The target is a PadR family transcriptional regulator from Actinomycetes.

Target sequence: MEPGVTGKTDAGKAESQLRKGVLEYCVLALLRDGPRYGVELLGVLGAVRVMATSQGTIYPLLARLRRDGLVDTSWQESPSGPPRRYYALTASGRTALEEFITIWPYFRDAVDSFIADTPGDSA

Starting minibinder sequence: PPPLTPVERYQRWKKALGNRTLIRAARRFARRQGIPIPEAARNLDDVTDDDVDAFLEMLFGFGGGSFWDELYRLAARRRR

Computed backbone of the complex, before any changes:
């Protein structure tokens, strides 16, 4: 056993922290065009590698969004299986999403400017 | 009388069984299936209706019909 061998795969830590900061707005964006249920949201996010998340993350997030008034929920019938809980944006949810869309390019550009590589461009 | 729809059945079960019973059944199922238990479901005394709905929705989706059938059997026993 090698107890001191850790940290070589910490590249995922930065990715995880970045995803944690934006995940709720990506979820709100996915709801912009209509209601969706949790399994559907997981599937769409999972198709984008850096945005893939688990049931253990997305369902508590959805509960928080509902408590904060950014989404509403309804149970919908299914033909023979358990019901589905659909999530839809509220007016407040749309406002929060629009605020994020407004600020995101400035945040993105600021980060890029701090980490920019200038030597290659001058050569 | 017409049979209950899945939504009507779930709401009736939730009212009849209570949040504590539902969360206990959900945690037992999740442990058997190796499904992670969310933080909100670890403290049975503080769980909200939204926490119950979120956890059960997760198990309905992830566990398919298996957890739904387990709840059906539990509710049938309580009906007496």
């Amino acid at each position: 056993m090698e107890p001191g061998v850790t940290g070589k795969t910490d590249a995922g830590k930065a990715e995880s922290q970045l995803r944690k900061g934006v995940l709720e707005y990506c979820v709100l964006a996915l709801l912009r065009d209509g209601p969706r249920y949790g399994v559907e949201l997981l599937g769409v996010l999972g198709a984008v590698r850096v945005m893939a998340t688990s049931q253990g993350t997305i369902y508590p997030l959805l509960a928080r969004l509902r408590r904060d008034g950014l989404v509403d929920t309804s149970w919908q019938e299914s033909p023979s299986g358990p019901p589905r809980r659909y999530y839809a944006l509220t007016a407040s949810g749309r406002t929060a999403l629009e605020e994020f869309i407004t600020i995101w390019p400035y945040f993105r550009d600021a980060v890029d400017s701090f980490i920019a590589d200038t030597p290659g461009d001058s050569a | 009388p017409p049979p209950l729809t899945p939504v009507e059945r779930y709401q009736r079960w939730k009212k009849a069984l209570g949040n504590r019973t539902l969360i206990r059944a959900a945690r037992r199922f999740a442990r058997r299936q190796g499904i992670p238990i969310p933080e909100a479901a670890r403290n049975l005394d503080d769980v909200t209706d939204d926490d119950v709905d979120a956890f059960l929705e997760m198990l309905f989706g992830f566990g398919g019909g298996s957890f739904w059938d387990e709840l059906y059997r539990l509710a049938a026993r309580r009906r007496r």

All structures and effects on binding described here are computed, not measured.

V7W is predicted to diminish binding sharply. V7, in the binder's first helix, nestles among the target's W75, E77 and P83 and makes a backbone hydrogen bond to E77. With tryptophan there, the model cannot place the binder reliably. A likely reason is that the indole is too large for a space that fits valine.

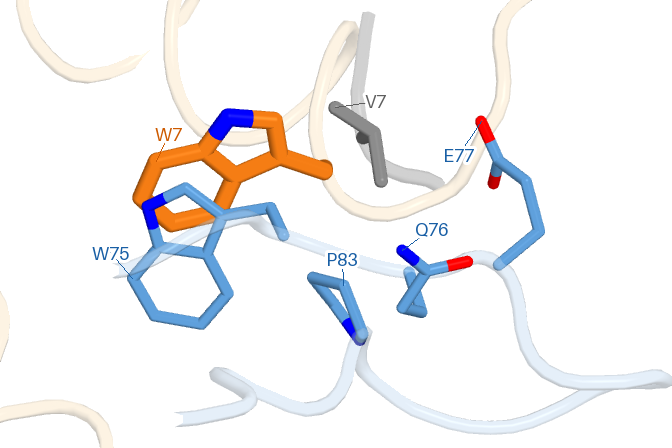
V7W laid onto the earlier design's pose, with the old side chain in gray, the new one in orange, and target residues W75, Q76, E77 and P83 in blue. Each close-up shows one of several predicted models, with close polar atoms joined by dashes; a bond that most other predictions lack is treated as absent in the text.

Y10I ranks lower than the starting design. This tyrosine sits one turn further along helix 1 and rests against the target's W75. The isoleucine design has no dependable bound structure to inspect, but a shorter, branched side chain plausibly covers a tryptophan less well than an aromatic ring does.

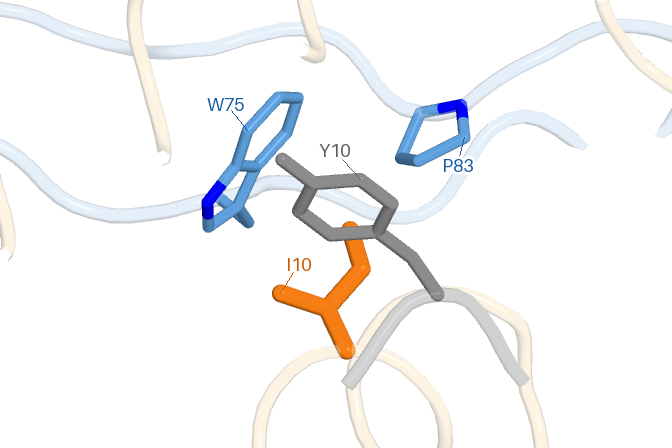
Y10I beside target residues W75 and P83.

With D53G, predicted binding is much weaker. D53, in helix 3, lies against the target's W75 and R85 and forms a salt bridge with the arginine. Glycine has no side chain to make those contacts and also tends to destabilize helices. Either effect could be responsible, and the placement of this design is too uncertain to separate them.

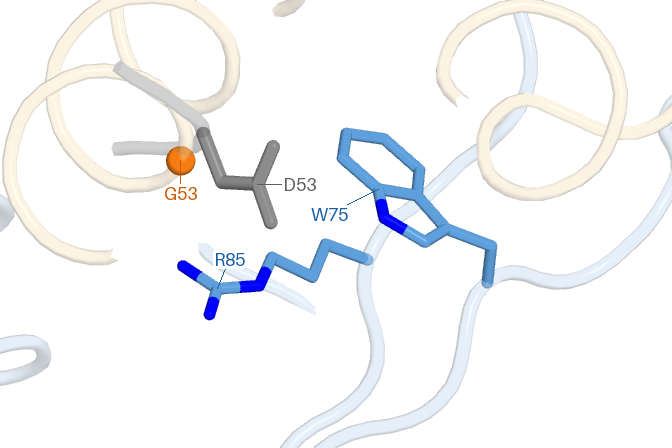
D53G overlaid on the earlier design's pose, with target residues W75 and R85.

T5S+P6E+E57F is far less likely to bind, by the model. In the starting design, the loop residue T5 hydrogen-bonds to the target's E77, and P6, in helix 1, touches the target's P83. E57, in helix 3, lies against the target's Y59, R85 and Y87, with hydrogen bonds to Y87 and the backbone of G38. No reliable complex emerges after the three substitutions, and the loss cannot be assigned to any one of them.

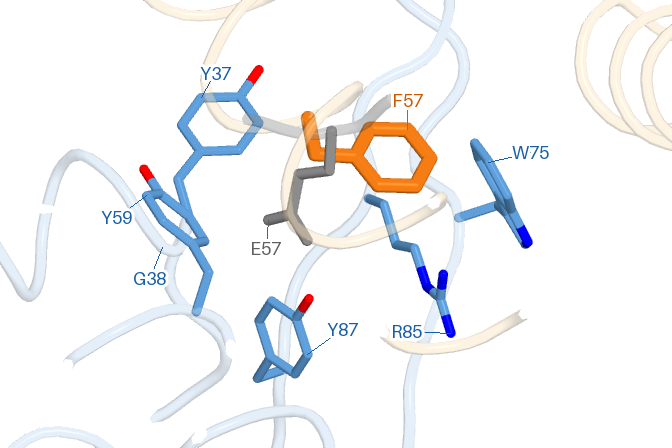
E57F among target residues Y37, G38, Y59, W75, R85 and Y87.

M58Y is predicted to be deleterious, so the starting design remains the running best. The methionine, in helix 3, contacts the target's Q55 and Y59, while the tyrosine design finds no convincing way to dock. Perhaps a flexible side chain adapts to this surface better than a rigid ring can.

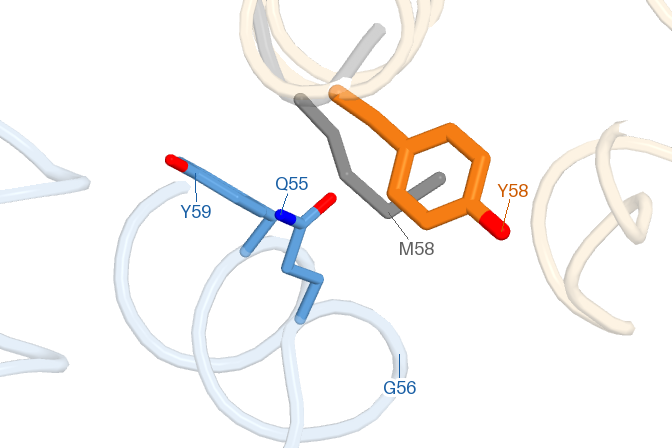
M58Y near target residues Q55, G56 and Y59.

A54D is predicted to boost binding and becomes the running best. The alanine, in helix 3, touches only the target's Y59. Aspartate instead contacts the target's A63 and R66 and forms salt bridges with both R66 and R85, so placing a negative charge between two arginines probably drives the gain.

The binder also shifts on the target. Its A40 now touches the target's R67, its D51 pairs with R66, and its D53 hydrogen-bonds to W75. In exchange, its D50 loses the salt bridge to the target's R85 and its M58 leaves Q55.

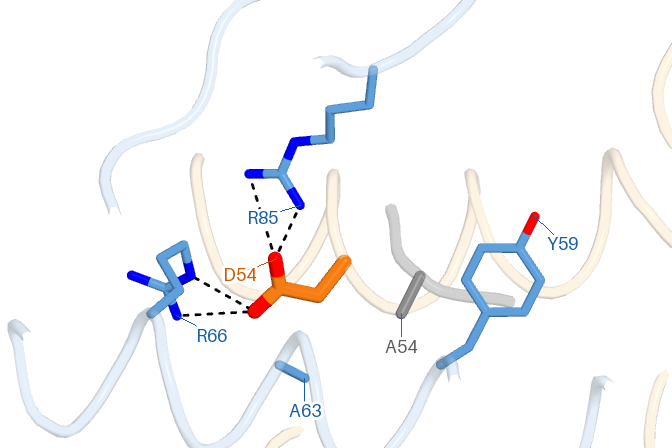
A54D with target residues Y59, A63, R66 and R85.

Adding G61D gives a design that ranks higher, and the substitution is carried forward. Glycine at this helix 3 position only grazes the target's Q55. Aspartate reaches the target's V39 and Y59 and hydrogen-bonds to the tyrosine, which suggests that it fills unused space with a suitable polar partner. That apparently outweighs the close contacts lost between the binder's P6, A40 and D54 and the target's P83, R67 and R66, respectively. The D54 salt bridges survive.

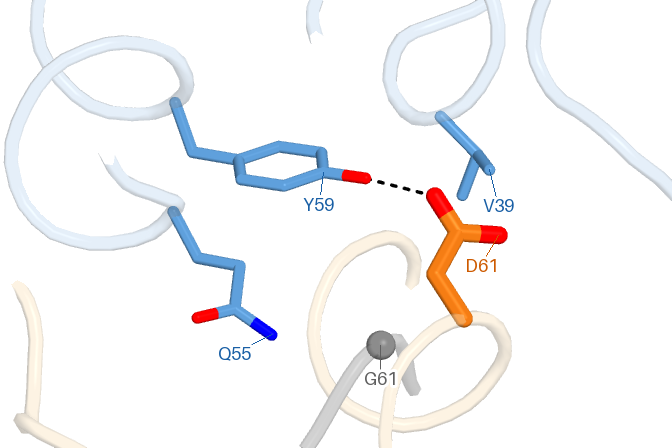
G61D next to target residues V39, Q55 and Y59.

For D54P+F62A+W68F, predicted binding is weaker than for the running best. Proline at binder position 54 touches the target's A63 and R85 but gives up both salt bridges, and it may strain helix 3. F62A, in the same helix, leaves only a faint contact with the target's Q55, while W68F, in helix 4, keeps a ring against the target's P82 and P83. Elsewhere, the binder's M58 regains the target's Q55, and its D61 no longer sits snugly against Y59. The lost charge pairs are a reasonable suspect, but none of these substitutions is tested alone.

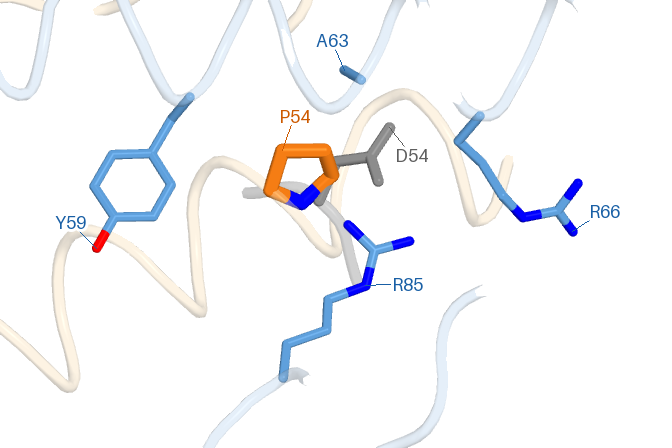
D54P with target residues Y59, A63, R66 and R85.

E57A is predicted to be beneficial and joins the running best. The glutamate looks well connected: it contacts the target's Y59, W75, R85 and Y87, with a salt bridge to R85 and a hydrogen bond to Y87. Alanine keeps only simple contacts with W75 and R85. However, the binder's D53 gains a backbone hydrogen bond to the target's R85 and its D54 settles back against R66, although its V7 loses P83. One reading is that a small, helix-favoring residue lets its neighbors fit better and avoids the cost of burying a carboxylate. A side chain with many contacts can still be worth replacing.

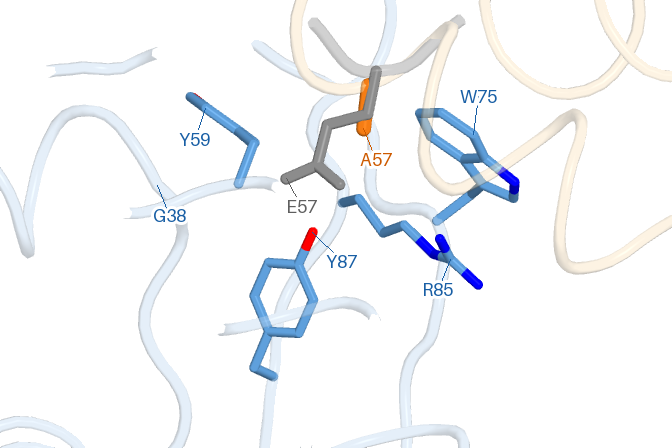
E57A among target residues G38, Y59, W75, R85 and Y87.

G65N is predicted to be neutral and is not kept. The glycine, in helix 4, makes no consistent contact with the target, and asparagine only brushes the target's loop at G81 and P82, apparently too lightly to matter.

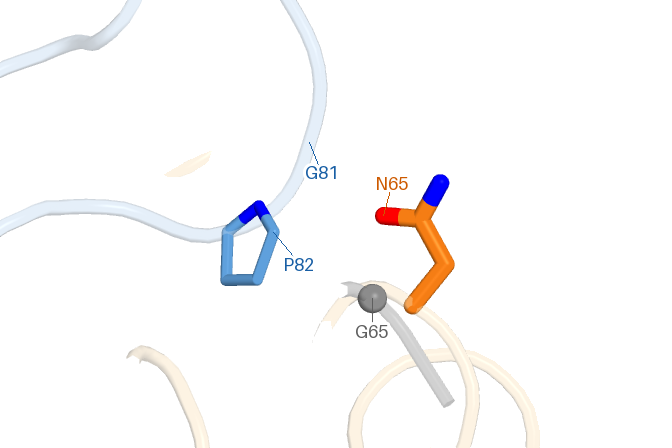
G65N beside target residues G81 and P82.

D54E ranks lower than the running best, so the aspartate stays. Glutamate retains the contact with the target's A63 and the salt bridge to R85, and it adds a contact with Y59 and a hydrogen bond to Y87. But it lets go of the target's R66, as does the binder's D51. The binder's D53 also trades its backbone hydrogen bond to R85 for a salt bridge. Since the charge is unchanged, geometry is the likely explanation: the shorter acid engages both arginines, and the longer one does not.

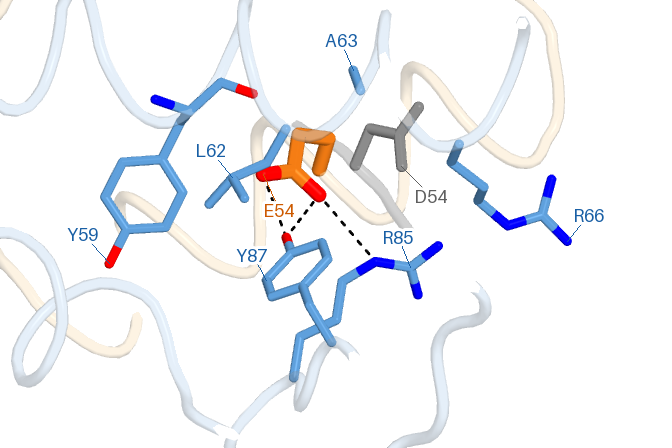
D54E with target residues Y59, L62, A63, R66, R85 and Y87.

A16R+N19P+L56F is more likely to bind, by the model, and all three substitutions enter the running best. Binder positions 16, in helix 1, and 19, in helix 2, have no lasting contact with the target before or after. Position 56, in helix 3, goes from none to a glancing touch on the target's W75. Elsewhere, the binder's P6 and V7 recover the target's P83, and its A57 meets Y59. Its D51 loses the salt bridge to the target's R66, and its D53 loses both close contact and the backbone hydrogen bond with R85. These contacts do not clearly explain the gain, which may come indirectly from a change in the binder's shape.

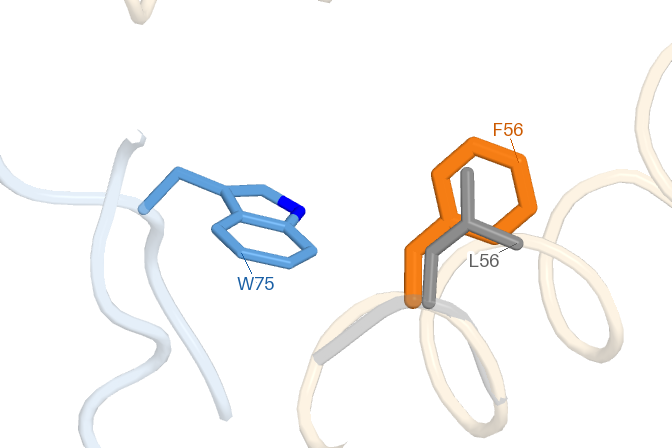
L56F near target residue W75.

P6A leaves predicted binding about the same, and the proline is retained. Alanine still touches the target's P83 and adds a backbone hydrogen bond to its E77. Either small residue seems to serve at this end of helix 1, and the extra bond brings no evident advantage.

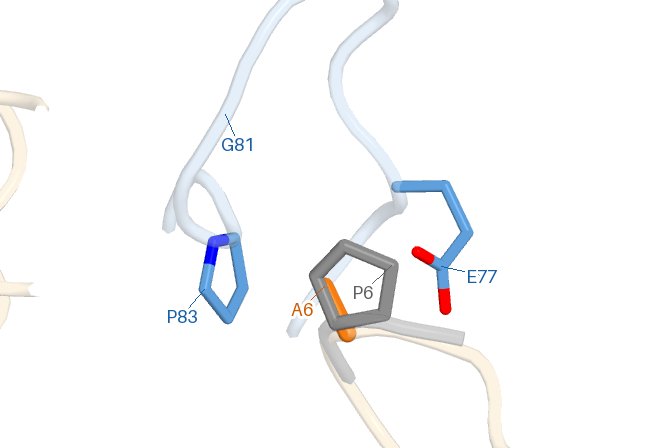
P6A with target residues E77, G81 and P83.

R78A ranks about level with the running best and is not adopted. Neither arginine nor alanine at this helix 4 position makes a persistent contact with the target, which fits the lack of effect.

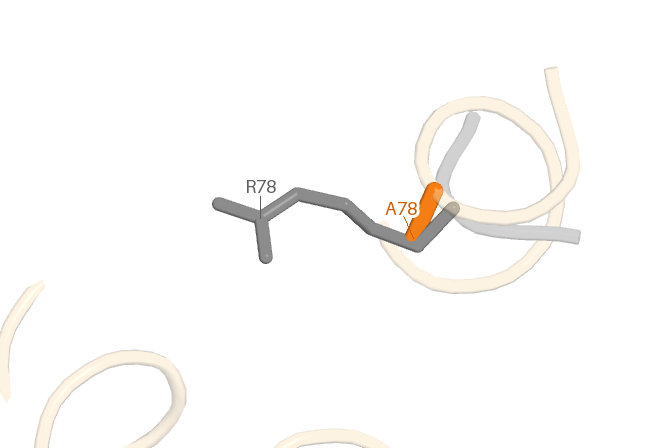
R78A, with no target residue close enough to be drawn.

E8Q+D50E+A76D is predicted to be neutral, so the running best is unchanged. Binder position 8, in helix 1, skims the target's E77 with either side chain, and position 76, in helix 4, stays out of the interface. At position 50, in helix 3, glutamate still lies against the target's R66 but loses the salt bridge that aspartate makes. That bridge may be dispensable, though the other substitutions could be masking a cost.

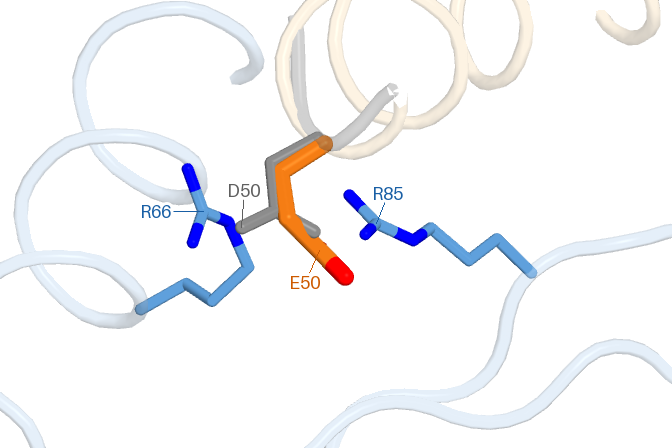
D50E beside target residues R66 and R85.

Y72S makes no appreciable difference to predicted binding and is left out. Neither the ring nor the much smaller serine engages the target from this position in helix 4, so there is presumably little to lose.

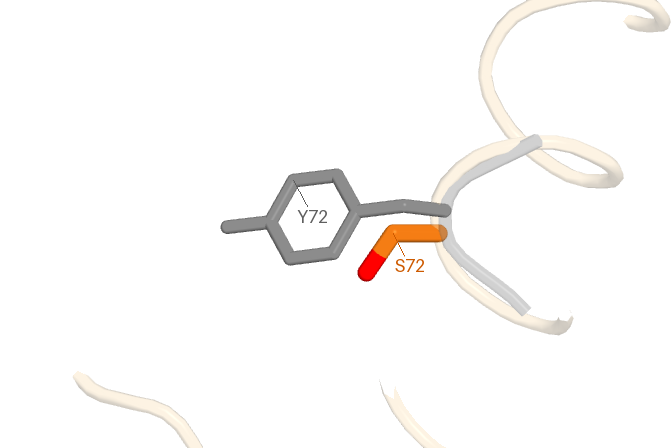
Y72S, with no target residue near enough to be shown.

Q11E ranks about the same as the running best and is not carried forward. Both side chains sit in helix 1 at the fringe of the target's W75, and the added charge finds no partner on the target.

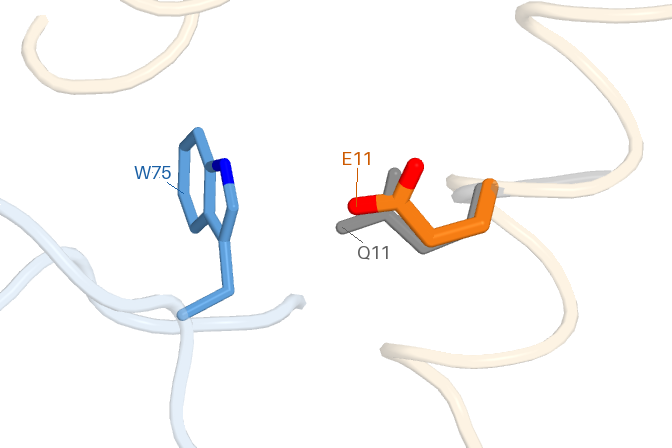
Q11E next to target residue W75.

The best design overall carries A16R+N19P+A54D+L56F+E57A+G61D. Its predicted binding is far stronger than that of the starting design, and its interface is modelled with confidence.

Final sequence: PPPLTPVERYQRWKKRLGPRTLIRAARRFARRQGIPIPEAARNLDDVTDDDVDDFFAMLFDFGGGSFWDELYRLAARRRR

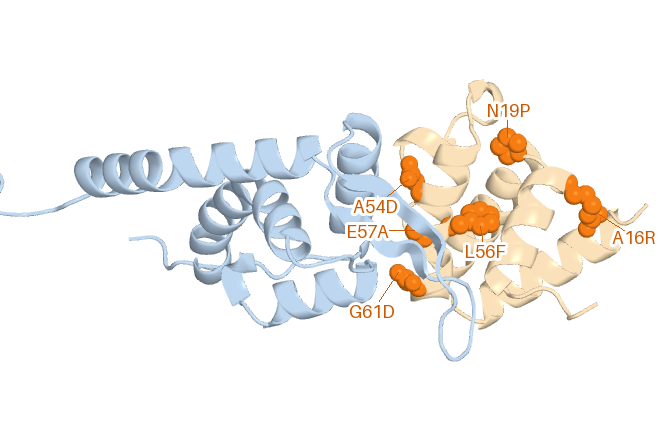
The whole final complex, with the target in pale blue, the binder in pale orange, and side chains that differ from the start as orange spheres.

Against this target, the predictions favor carefully placed acids along the binder's helix 3. Aspartate at 54 bridges the target's R66 and R85, aspartate at 61 hydrogen-bonds to its Y59, and aspartate at 53 hydrogen-bonds to its W75. The binder's D50 also pairs with R66 but seems less critical. Position 57 does better with a small alanine than with another acid. The binder's M58 and F62 supply hydrophobic contact with the target's Q55 and Y59, and F62 also reaches V39 and L42.

On the target's strand and loop from W75 to P83, the favored design places a hydrogen-bonding T5, a small residue at 6 and a compact V7, backed by the aromatic rings of Y10, F60 and W68. The predictions argue against tryptophan at binder position 7, isoleucine at 10, glycine at 53, glutamate at 54 and tyrosine at 58. Proline at 54 and phenylalanine at 57 are also suspect, although each appears only alongside other substitutions.